Shaping a minibinder against an Ignisphaera DUF2299 protein

The starting design is a 70-residue minibinder that lays two helices against a DUF2299 domain-containing protein from Ignisphaera, while a short strand pairs with one of the target's own.

Target sequence: MFEEEFIGVEWVKKVEELLKGFGARFEAEESVRIHVGDVIVEVSESGGGFAIALSIEIPKSLSLEDVDRCANAYRDMLKLLVKSGTEPSYELDTSIGYTFLRATIELKDVSEVLDLLRKMLS

Starting binder: RSRRRRDDDGRIKISFSEMAVMFKSLLRQAYLRVARDGGDDPEIKFIIPDKMDEIARLDRELYRQQRRRQ

A model of the two together, with the target as the first chain:
Amino acid sequence: MFEEEFIGVEWVKKVEELLKGFGARFEAEESVRIHVGDVIVEVSESGGGFAIALSIEIPKSLSLEDVDRCANAYRDMLKLLVKSGTEPSYELDTSIGYTFLRATIELKDVSEVLDLLRKMLS
Amino acid sequence: RSRRRRDDDGRIKISFSEMAVMFKSLLRQAYLRVARDGGDDPEIKFIIPDKMDEIARLDRELYRQQRRRQ
């Protein structure tokens, strides 16, 4: 029996183990995407280190239902950022038909990724 | 004083303050619409004032964290 394939993404396995311990909803491939309500938290490699990006969708409609959903997502993103204790960079990312507000935190290694995720998810 | 604010296919860097003002404006406009239209959904009405207060507190907390010292 061969050992598990060595994918060269040991950090993904470490993040998966942590997320399973929290019972978090996530998909893991070349990056890890975590669903915290309507906030998308994505962990990826960036410039020799790592980035955690929090994204929420800004709806085109300003119906009260869509604004309420967006306000809930924004509130939840702010709560995660407060727990993180970091100073992220912010951007609006527009595509045809969609606008996302994204807060990004650059980290140097997987240990910092795990520490930050523990803070945000606890 | 021209700055390139549009990078990489419509990504626009913004400051924390710009983000906070944008959401304050969004919520205020929704609140004014509820007031103008008579607040047709009573369950939704509890959302806007309490949520504006909670968001304001979180914005202040983040501002404080990002400005660790003056």
């Amino acid at each position: 029996m061969f050992e598990e394939e060595f994918i060269g993404v040991e950090w993904v396995k470490k993040v998966e183990e942590l997320l399973k311990g929290f019972g978090a909803r996530f998909e893991a491939e070349e990056s890890v995407r975590i669903h915290v309500g309507d906030v998308i938290v994505e962990v990826s490699e960036s410039g020799g280190g790592f980035a955690i990006a929090l994204s929420i969708e800004i709806p085109k409609s300003l119906s009260l239902e869509d604004v309420d959903r967006c306000a809930n997502a924004y509130r939840d993103m702010l709560k995660l950022l407060v727990k993180s204790g970091t100073e992220p960079s912010y951007e609006l990312d527009t595509s045809i038909g969609y606008t996302f507000l994204r807060a990004t935190i650059e980290l140097k290694d997987v240990s910092e990724v795990l520490d930050l995720l523990r803070k945000m998810l606890s | 004083r021209s700055r390139r604010r549009r990078d990489d296919d419509g990504r626009i860097k913004i400051s924390f303050s710009e983000m906070a003002v944008m959401f304050k404006s969004l919520l205020r406009q929704a609140y004014l619409r509820v007031a103008r239209d008579g607040g047709d959904d009573p369950e939704i009405k509890f959302i806007i004032p309490d949520k504006m207060d909670e968001i304001a507190r979180l914005d202040r907390e983040l501002y404080r964290q990002q400005r660790r010292r003056q």

All structures and binding outcomes here are computed, not measured.

The binder's strand region hydrogen-bonds to the backbone of the target's Tyr90, Leu92 and Thr94. Its first helix covers a largely nonpolar patch around target Ile58, Tyr74 and Leu101, and its second follows a target helix from Leu64 to Val82. Each round makes two swaps in the current lead, initially this design.

Round one puts phenylalanine in place of Glu54 and valine in place of Leu58. Glu54 forms a salt bridge with the target's Lys79, and Leu58 rests on target Arg75, Leu78 and Lys79. Predicted binding by this variant trails far behind that of the current lead. No reliable pose emerges, perhaps because a charge pair and nonpolar bulk go together.

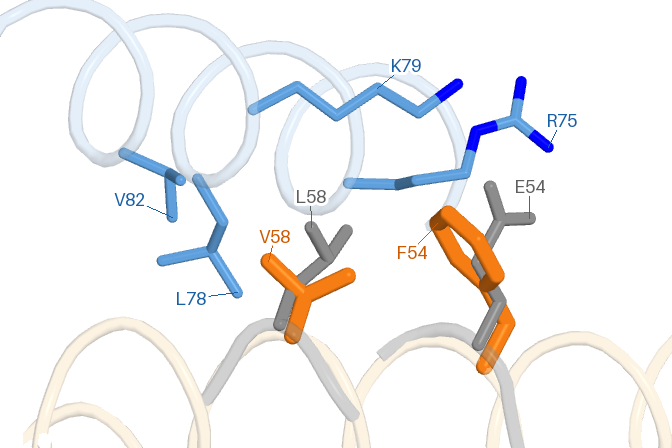
Valine at 58 and phenylalanine at 54 near target Arg75, Leu78, Lys79 and Val82, with old side chains gray, new ones orange and target residues blue. Here and below, any dashes link polar atoms that lie close in one sampled model; the description keeps to bonds found in a majority of the models.

Round two tries glutamate in place of Val34, which touches the target's Leu64, and alanine in place of Leu58. With these swaps, computed binding comes out much weaker. Glu34 still meets that leucine, but Ala58 keeps only target Leu78. A charge against a nonpolar residue and a shortened side chain could both be costly.

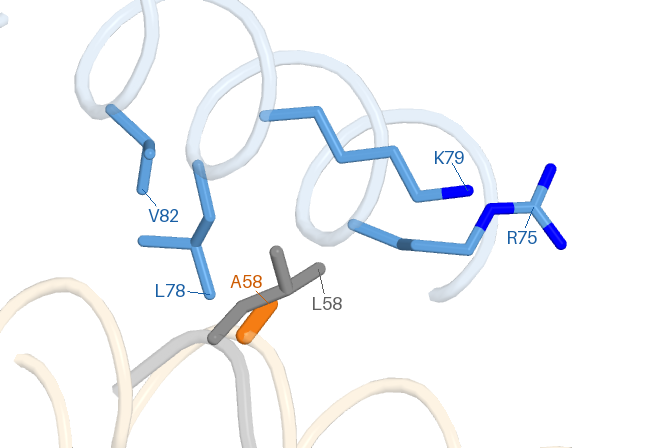
Alanine at 58 with target Arg75, Leu78, Lys79 and Val82.

Next come glutamate in place of Arg11, which lies against the target's Asp93, and aspartate in place of Glu54, the partner of target Lys79. With both in place, modelled binding is weaker. Glu11 pairs with target Arg102 but sits near the acidic Glu91 and Asp93, while Asp54 shifts its salt bridge to target Arg75. Repulsion may outweigh the new pairing.

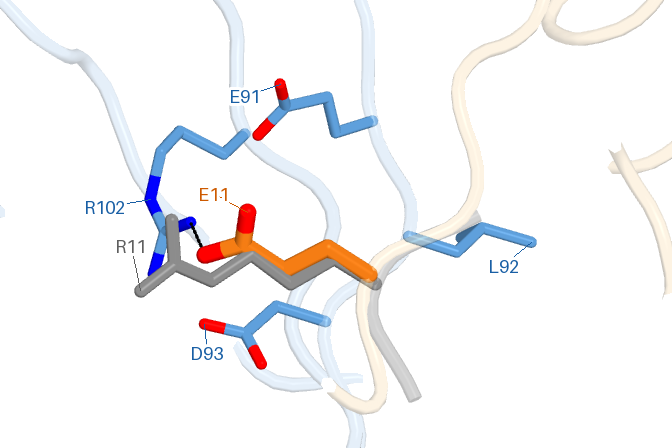
Glutamate at 11 with target Glu91, Leu92, Asp93 and Arg102.

Round four uses phenylalanine in place of Leu58 and leucine in place of Glu61, a neighbor of the target's Val82. As a result, predicted affinity is lost. Phe58 meets the same residues as leucine did, and Leu61 only grazes the valine. With smaller and larger replacements both in losing pairs, leucine may simply fit position 58 well.

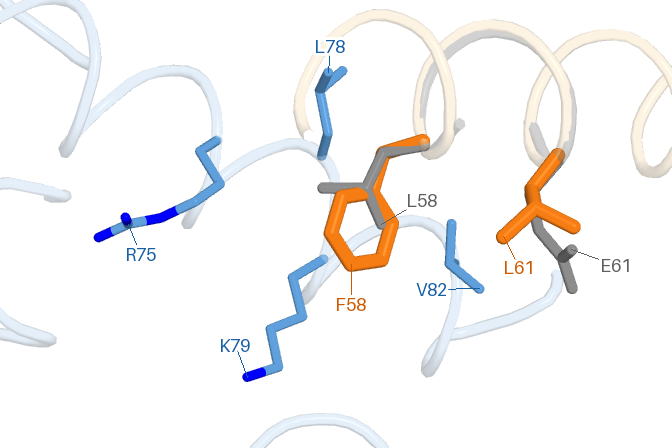
Phenylalanine at 58 and leucine at 61 with target Arg75, Leu78, Lys79 and Val82.

Round five has glutamine in place of Met22, which touches the target's Leu92, and arginine in place of Gln66, which touches target Glu87. The variant's predicted binding resembles that of the current lead. Gln22 loses its contact and Arg66 gains a salt bridge to Glu87, so the effects may cancel or both be small. Neither swap is kept.

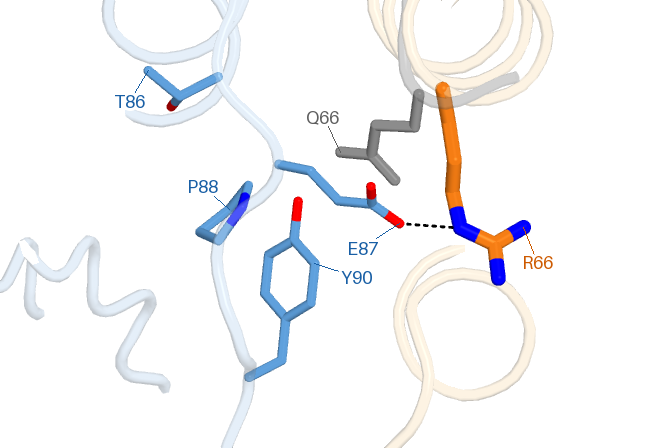
Arginine at 66 with target Thr86, Glu87, Pro88 and Tyr90.

Round six brings tryptophan in place of Phe16, which leans on the target's Tyr90, and serine in place of Gln65, which hydrogen-bonds to the backbone of target Val82. Binding comes out weaker in the prediction. Trp16 additionally reaches target Leu78, but Ser65 makes no lasting contact, probably being too short for the hydrogen bond.

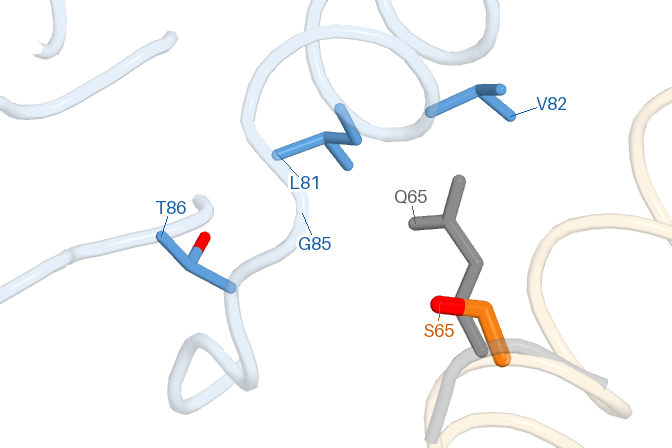
Serine at 65 with target Leu81, Val82, Gly85 and Thr86.

Round seven combines methionine in place of Ile55, seated on the target's Tyr74 and Arg75, with leucine in place of Glu61 again. With these in place, expected binding is weaker. Met55 trades target Arg75 for Ala71, and Leu61 touches target Val82. Flexible methionine may fill the site less snugly than branched isoleucine, though Leu61 could share the blame.

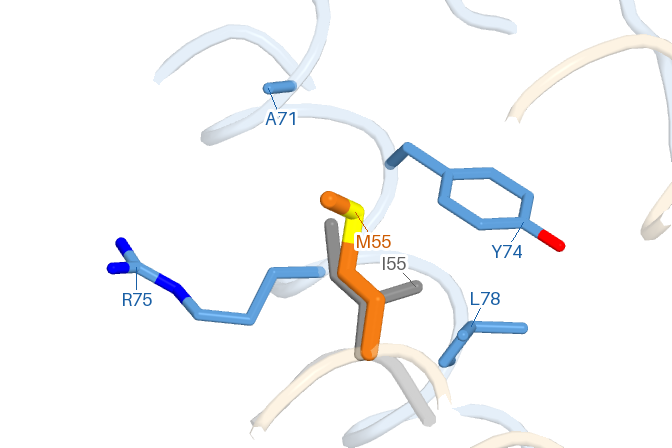
Methionine at 55 with target Ala71, Tyr74, Arg75 and Leu78.

Round eight repeats glutamate in place of Arg11 and adds histidine in place of Leu27, which sits on the target's Ala71. Predicted affinity falls as a result. Glu11 again has acidic neighbors, and His27 leaves the alanine and merely brushes target Val67. A polar ring plausibly suits this nonpolar spot poorly.

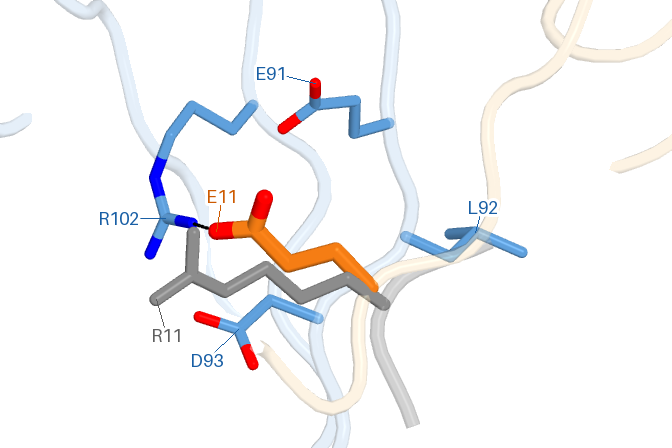
Glutamate at 11 beside target Glu91, Leu92, Asp93 and Arg102.

Round nine sets aspartate in place of Met19 and tryptophan in place of Arg33. Met19 nestles among the target's Tyr74, Tyr90 and Leu101, while Arg33 hydrogen-bonds to the backbone of target Leu62. Modelled binding falls far short of the current lead's. The pose is uncertain, but burying a charge in that nonpolar pocket is a likely penalty.

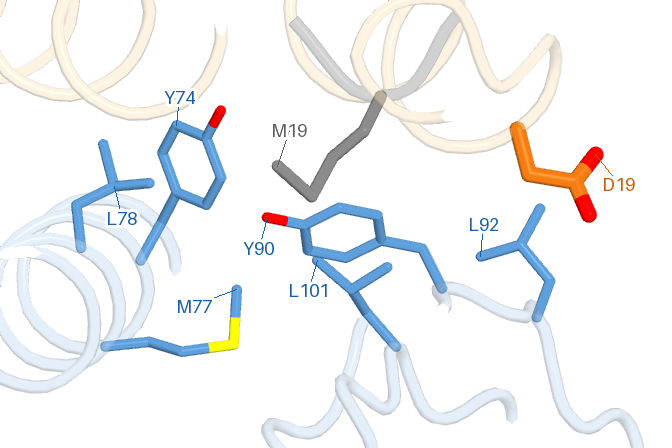
Aspartate at 19, laid onto the earlier design's pose, with target Tyr74, Met77, Leu78, Tyr90, Leu92 and Leu101.

Round ten introduces glutamate in place of Ile14, which covers the target's Tyr90 and Leu92, and phenylalanine in place of the binder's Leu62, which meets target Leu78, Leu81 and Val82. Predicted binding comes out much weaker. Again there is no dependable pose. The charge may disrupt one nonpolar patch, and the ring may crowd the other.

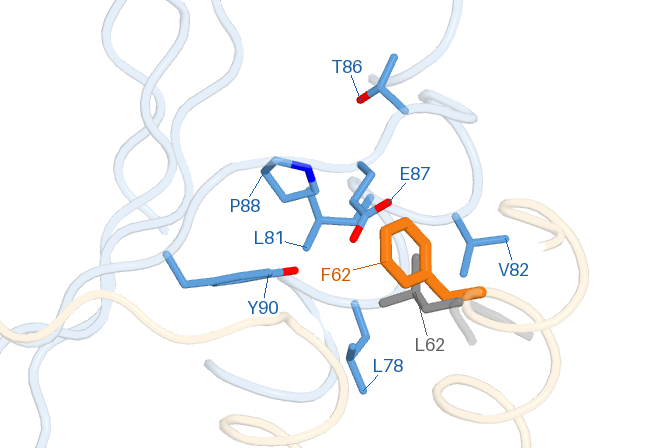
Phenylalanine at 62 with target Leu78, Leu81, Val82, Thr86, Glu87, Pro88 and Tyr90.

Round eleven puts phenylalanine in place of both Leu26 and Gln29. Each only skims the target's Leu62, and Leu26 also skims target Cys70. With the two rings in place, predicted binding is stronger, and this variant becomes the current lead. Phe26 settles against target Ile58, Pro59 and Leu62, while Phe29 stays marginal. The binder's Tyr31 also gains contacts, including a hydrogen bond to target Asp68. Filling unused nonpolar space is a likely explanation, although neither swap is tested alone.

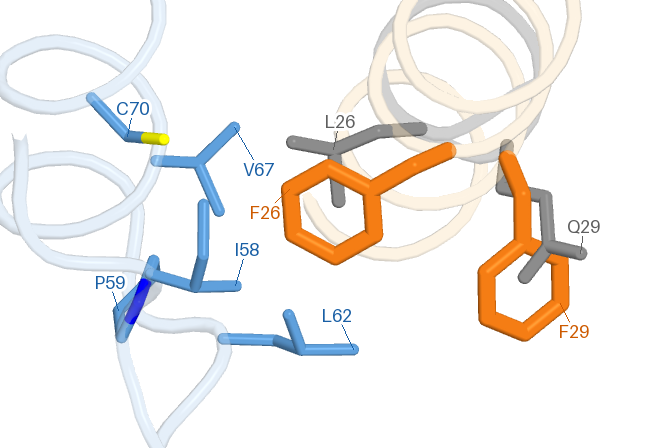
Phenylalanines at 26 and 29 with target Ile58, Pro59, Leu62, Val67 and Cys70.

Round twelve tries valine in place of Asp8, which has no stable target contact, and leucine in place of Ala30, which touches the target's Val67. As a result, computed affinity is lost. Val8 stays unengaged and Leu30 keeps the same partner, but Phe26 slips off target Ile58. Extra bulk at 30 may push the helix away.

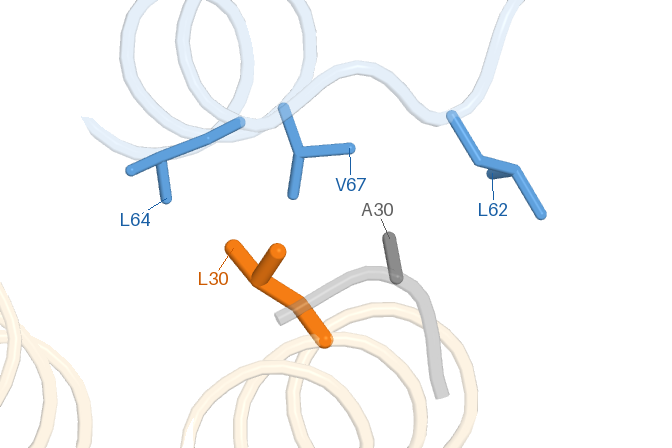
Leucine at 30 with target Leu62, Leu64 and Val67.

Round thirteen takes methionine in place of Phe23 and threonine in place of Lys51. Phe23 contacts the target's Ile56, Ile58, Cys70, Tyr74 and Leu101, while Lys51 touches target Ala71 and bonds with Asp68 and Asn72. Predicted binding surpasses that of the current lead, so both swaps carry forward. Met23 retains target Ile58, Tyr74 and Leu101, Thr51 retains only Ala71, and the binder's Leu27 picks up target Cys70. These mostly reduced contacts do not explain the gain, though methionine might fit more easily beside Phe26.

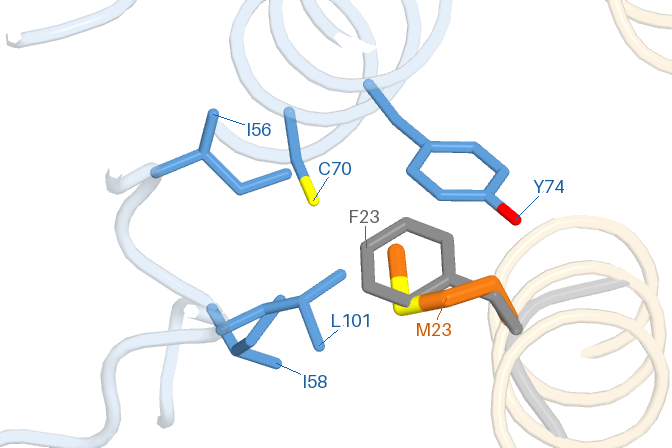
Methionine at 23 with target Ile56, Ile58, Cys70, Tyr74 and Leu101.

Round fourteen has tyrosine in place of the unengaged Ser2 and alanine in place of Gln66, next to the target's Glu87. Modelled binding comes out about equal, and the current lead stays. Neither new residue holds a contact, but the binder's Arg69 now pairs with Glu87, possibly compensating.

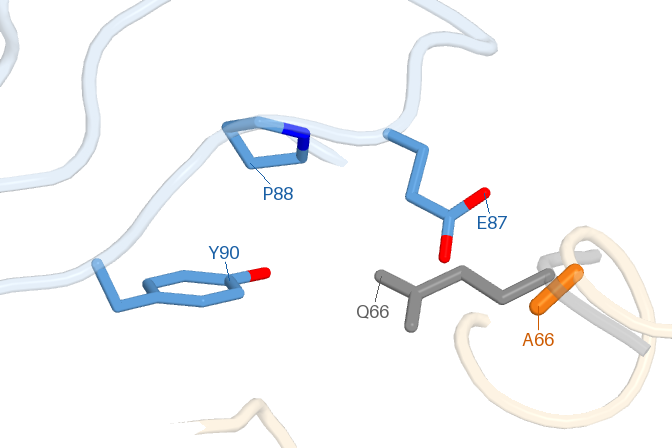
Alanine at 66 with target Glu87, Pro88 and Tyr90.

Round fifteen uses valine in place of Ala30, now against the target's Leu62 and Val67, and methionine in place of Ile55, on target Tyr74 and Arg75. With these in place, predicted binding is much weaker. Val30 keeps its partners, but Met55 loses both and only skims target Leu78. The binder's Leu62 and Gln66 also lose contacts, suggesting that the second helix is unseated.

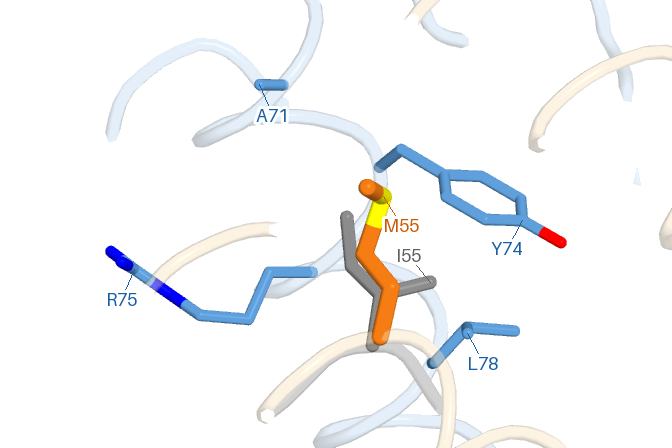
Methionine at 55 near target Ala71, Tyr74, Arg75 and Leu78.

Round sixteen places histidine at Arg3, which has no lasting contact, and arginine at Lys13, which grazes the target's Tyr90 and Glu91. Expected affinity is neither gained nor lost. The contacts are unchanged, as befits peripheral positions, and the swaps are dropped.

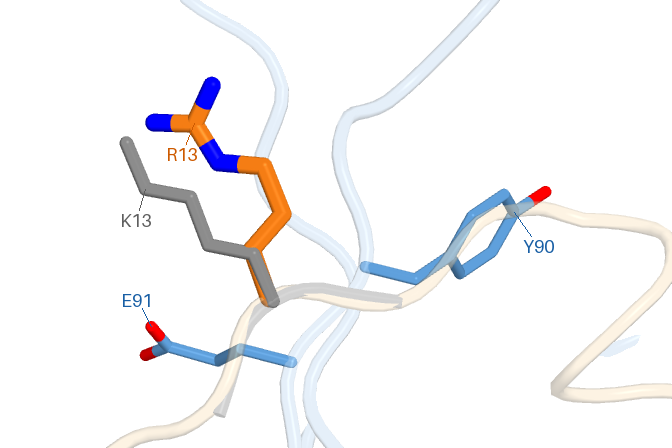
Arginine at 13 with target Tyr90 and Glu91.

Round seventeen tries alanine in place of Ile12, whose backbone bonds to the target's Leu92, and glutamate in place of the unengaged Pro42. Predicted binding resembles that of the current lead, which is retained. Glu42 stays clear of the target and Ala12 preserves the hydrogen bond, which presumably does not need a large side chain.

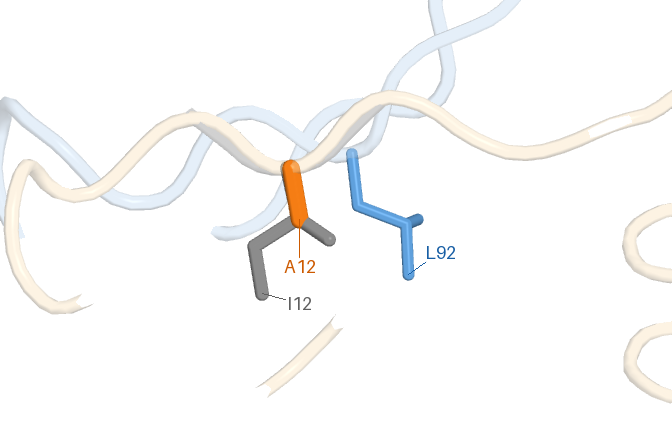
Alanine at 12 with target Leu92.

Round eighteen puts alanine in place of Phe16, on the target's Tyr90, and glutamate in place of Ile55, on target Tyr74 and Arg75. Computed binding comes out far weaker. Ala16 still touches Tyr90, but Glu55 disengages, and the binder's Leu27, Ile44 and Thr51 each lose a contact. Removing nonpolar bulk at two sites probably loosens the fit.

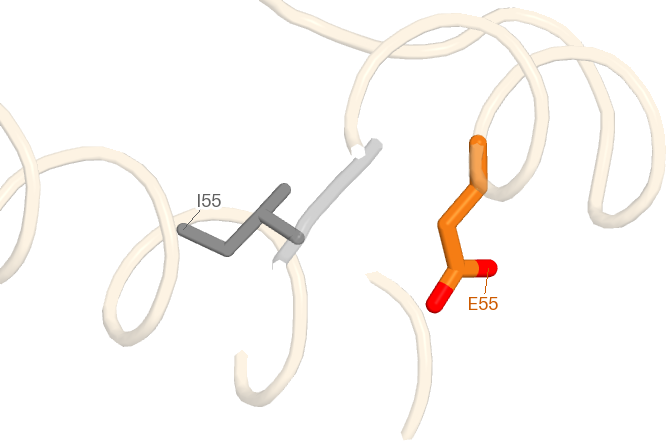
Glutamate at 55, with the old binder laid onto the new pose and no target residue close enough to draw.

The best design overall comes from round thirteen and carries Met23, Phe26, Phe29 and Thr51. It has a confidently modelled interface and is predicted to bind more strongly than the start.

Final binder: RSRRRRDDDGRIKISFSEMAVMMKSFLRFAYLRVARDGGDDPEIKFIIPDTMDEIARLDRELYRQQRRRQ

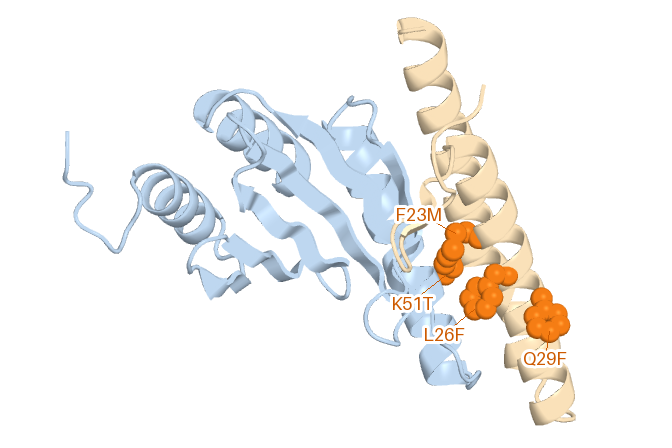
The final complex, with the target pale blue, the binder pale orange and side chains that differ from the start as orange spheres.

The predictions favor a nonpolar core, with the caveat that every swap is judged in a pair. On the binder's first helix, that means Met19 and Met23 against the target's Tyr74 and Leu101, an aromatic ring at 26 by target Pro59, leucine at 27 and a small alanine at 30. On the second, it means Ile55, Leu58 and Leu62 along the target's Tyr74 to Val82, flanked by the salt bridge from Glu54 and the hydrogen bond from Gln65. The strand should keep its backbone pairing, with arginine at 11 and a nonpolar residue at 14, while binder positions 12, 13 and 66 appear tolerant. The predictions argue against acidic residues at binder positions 11, 14, 19, 34 and 55, against enlarging Ala30, and against reshaping the aliphatic side chains that already fit the target's helix.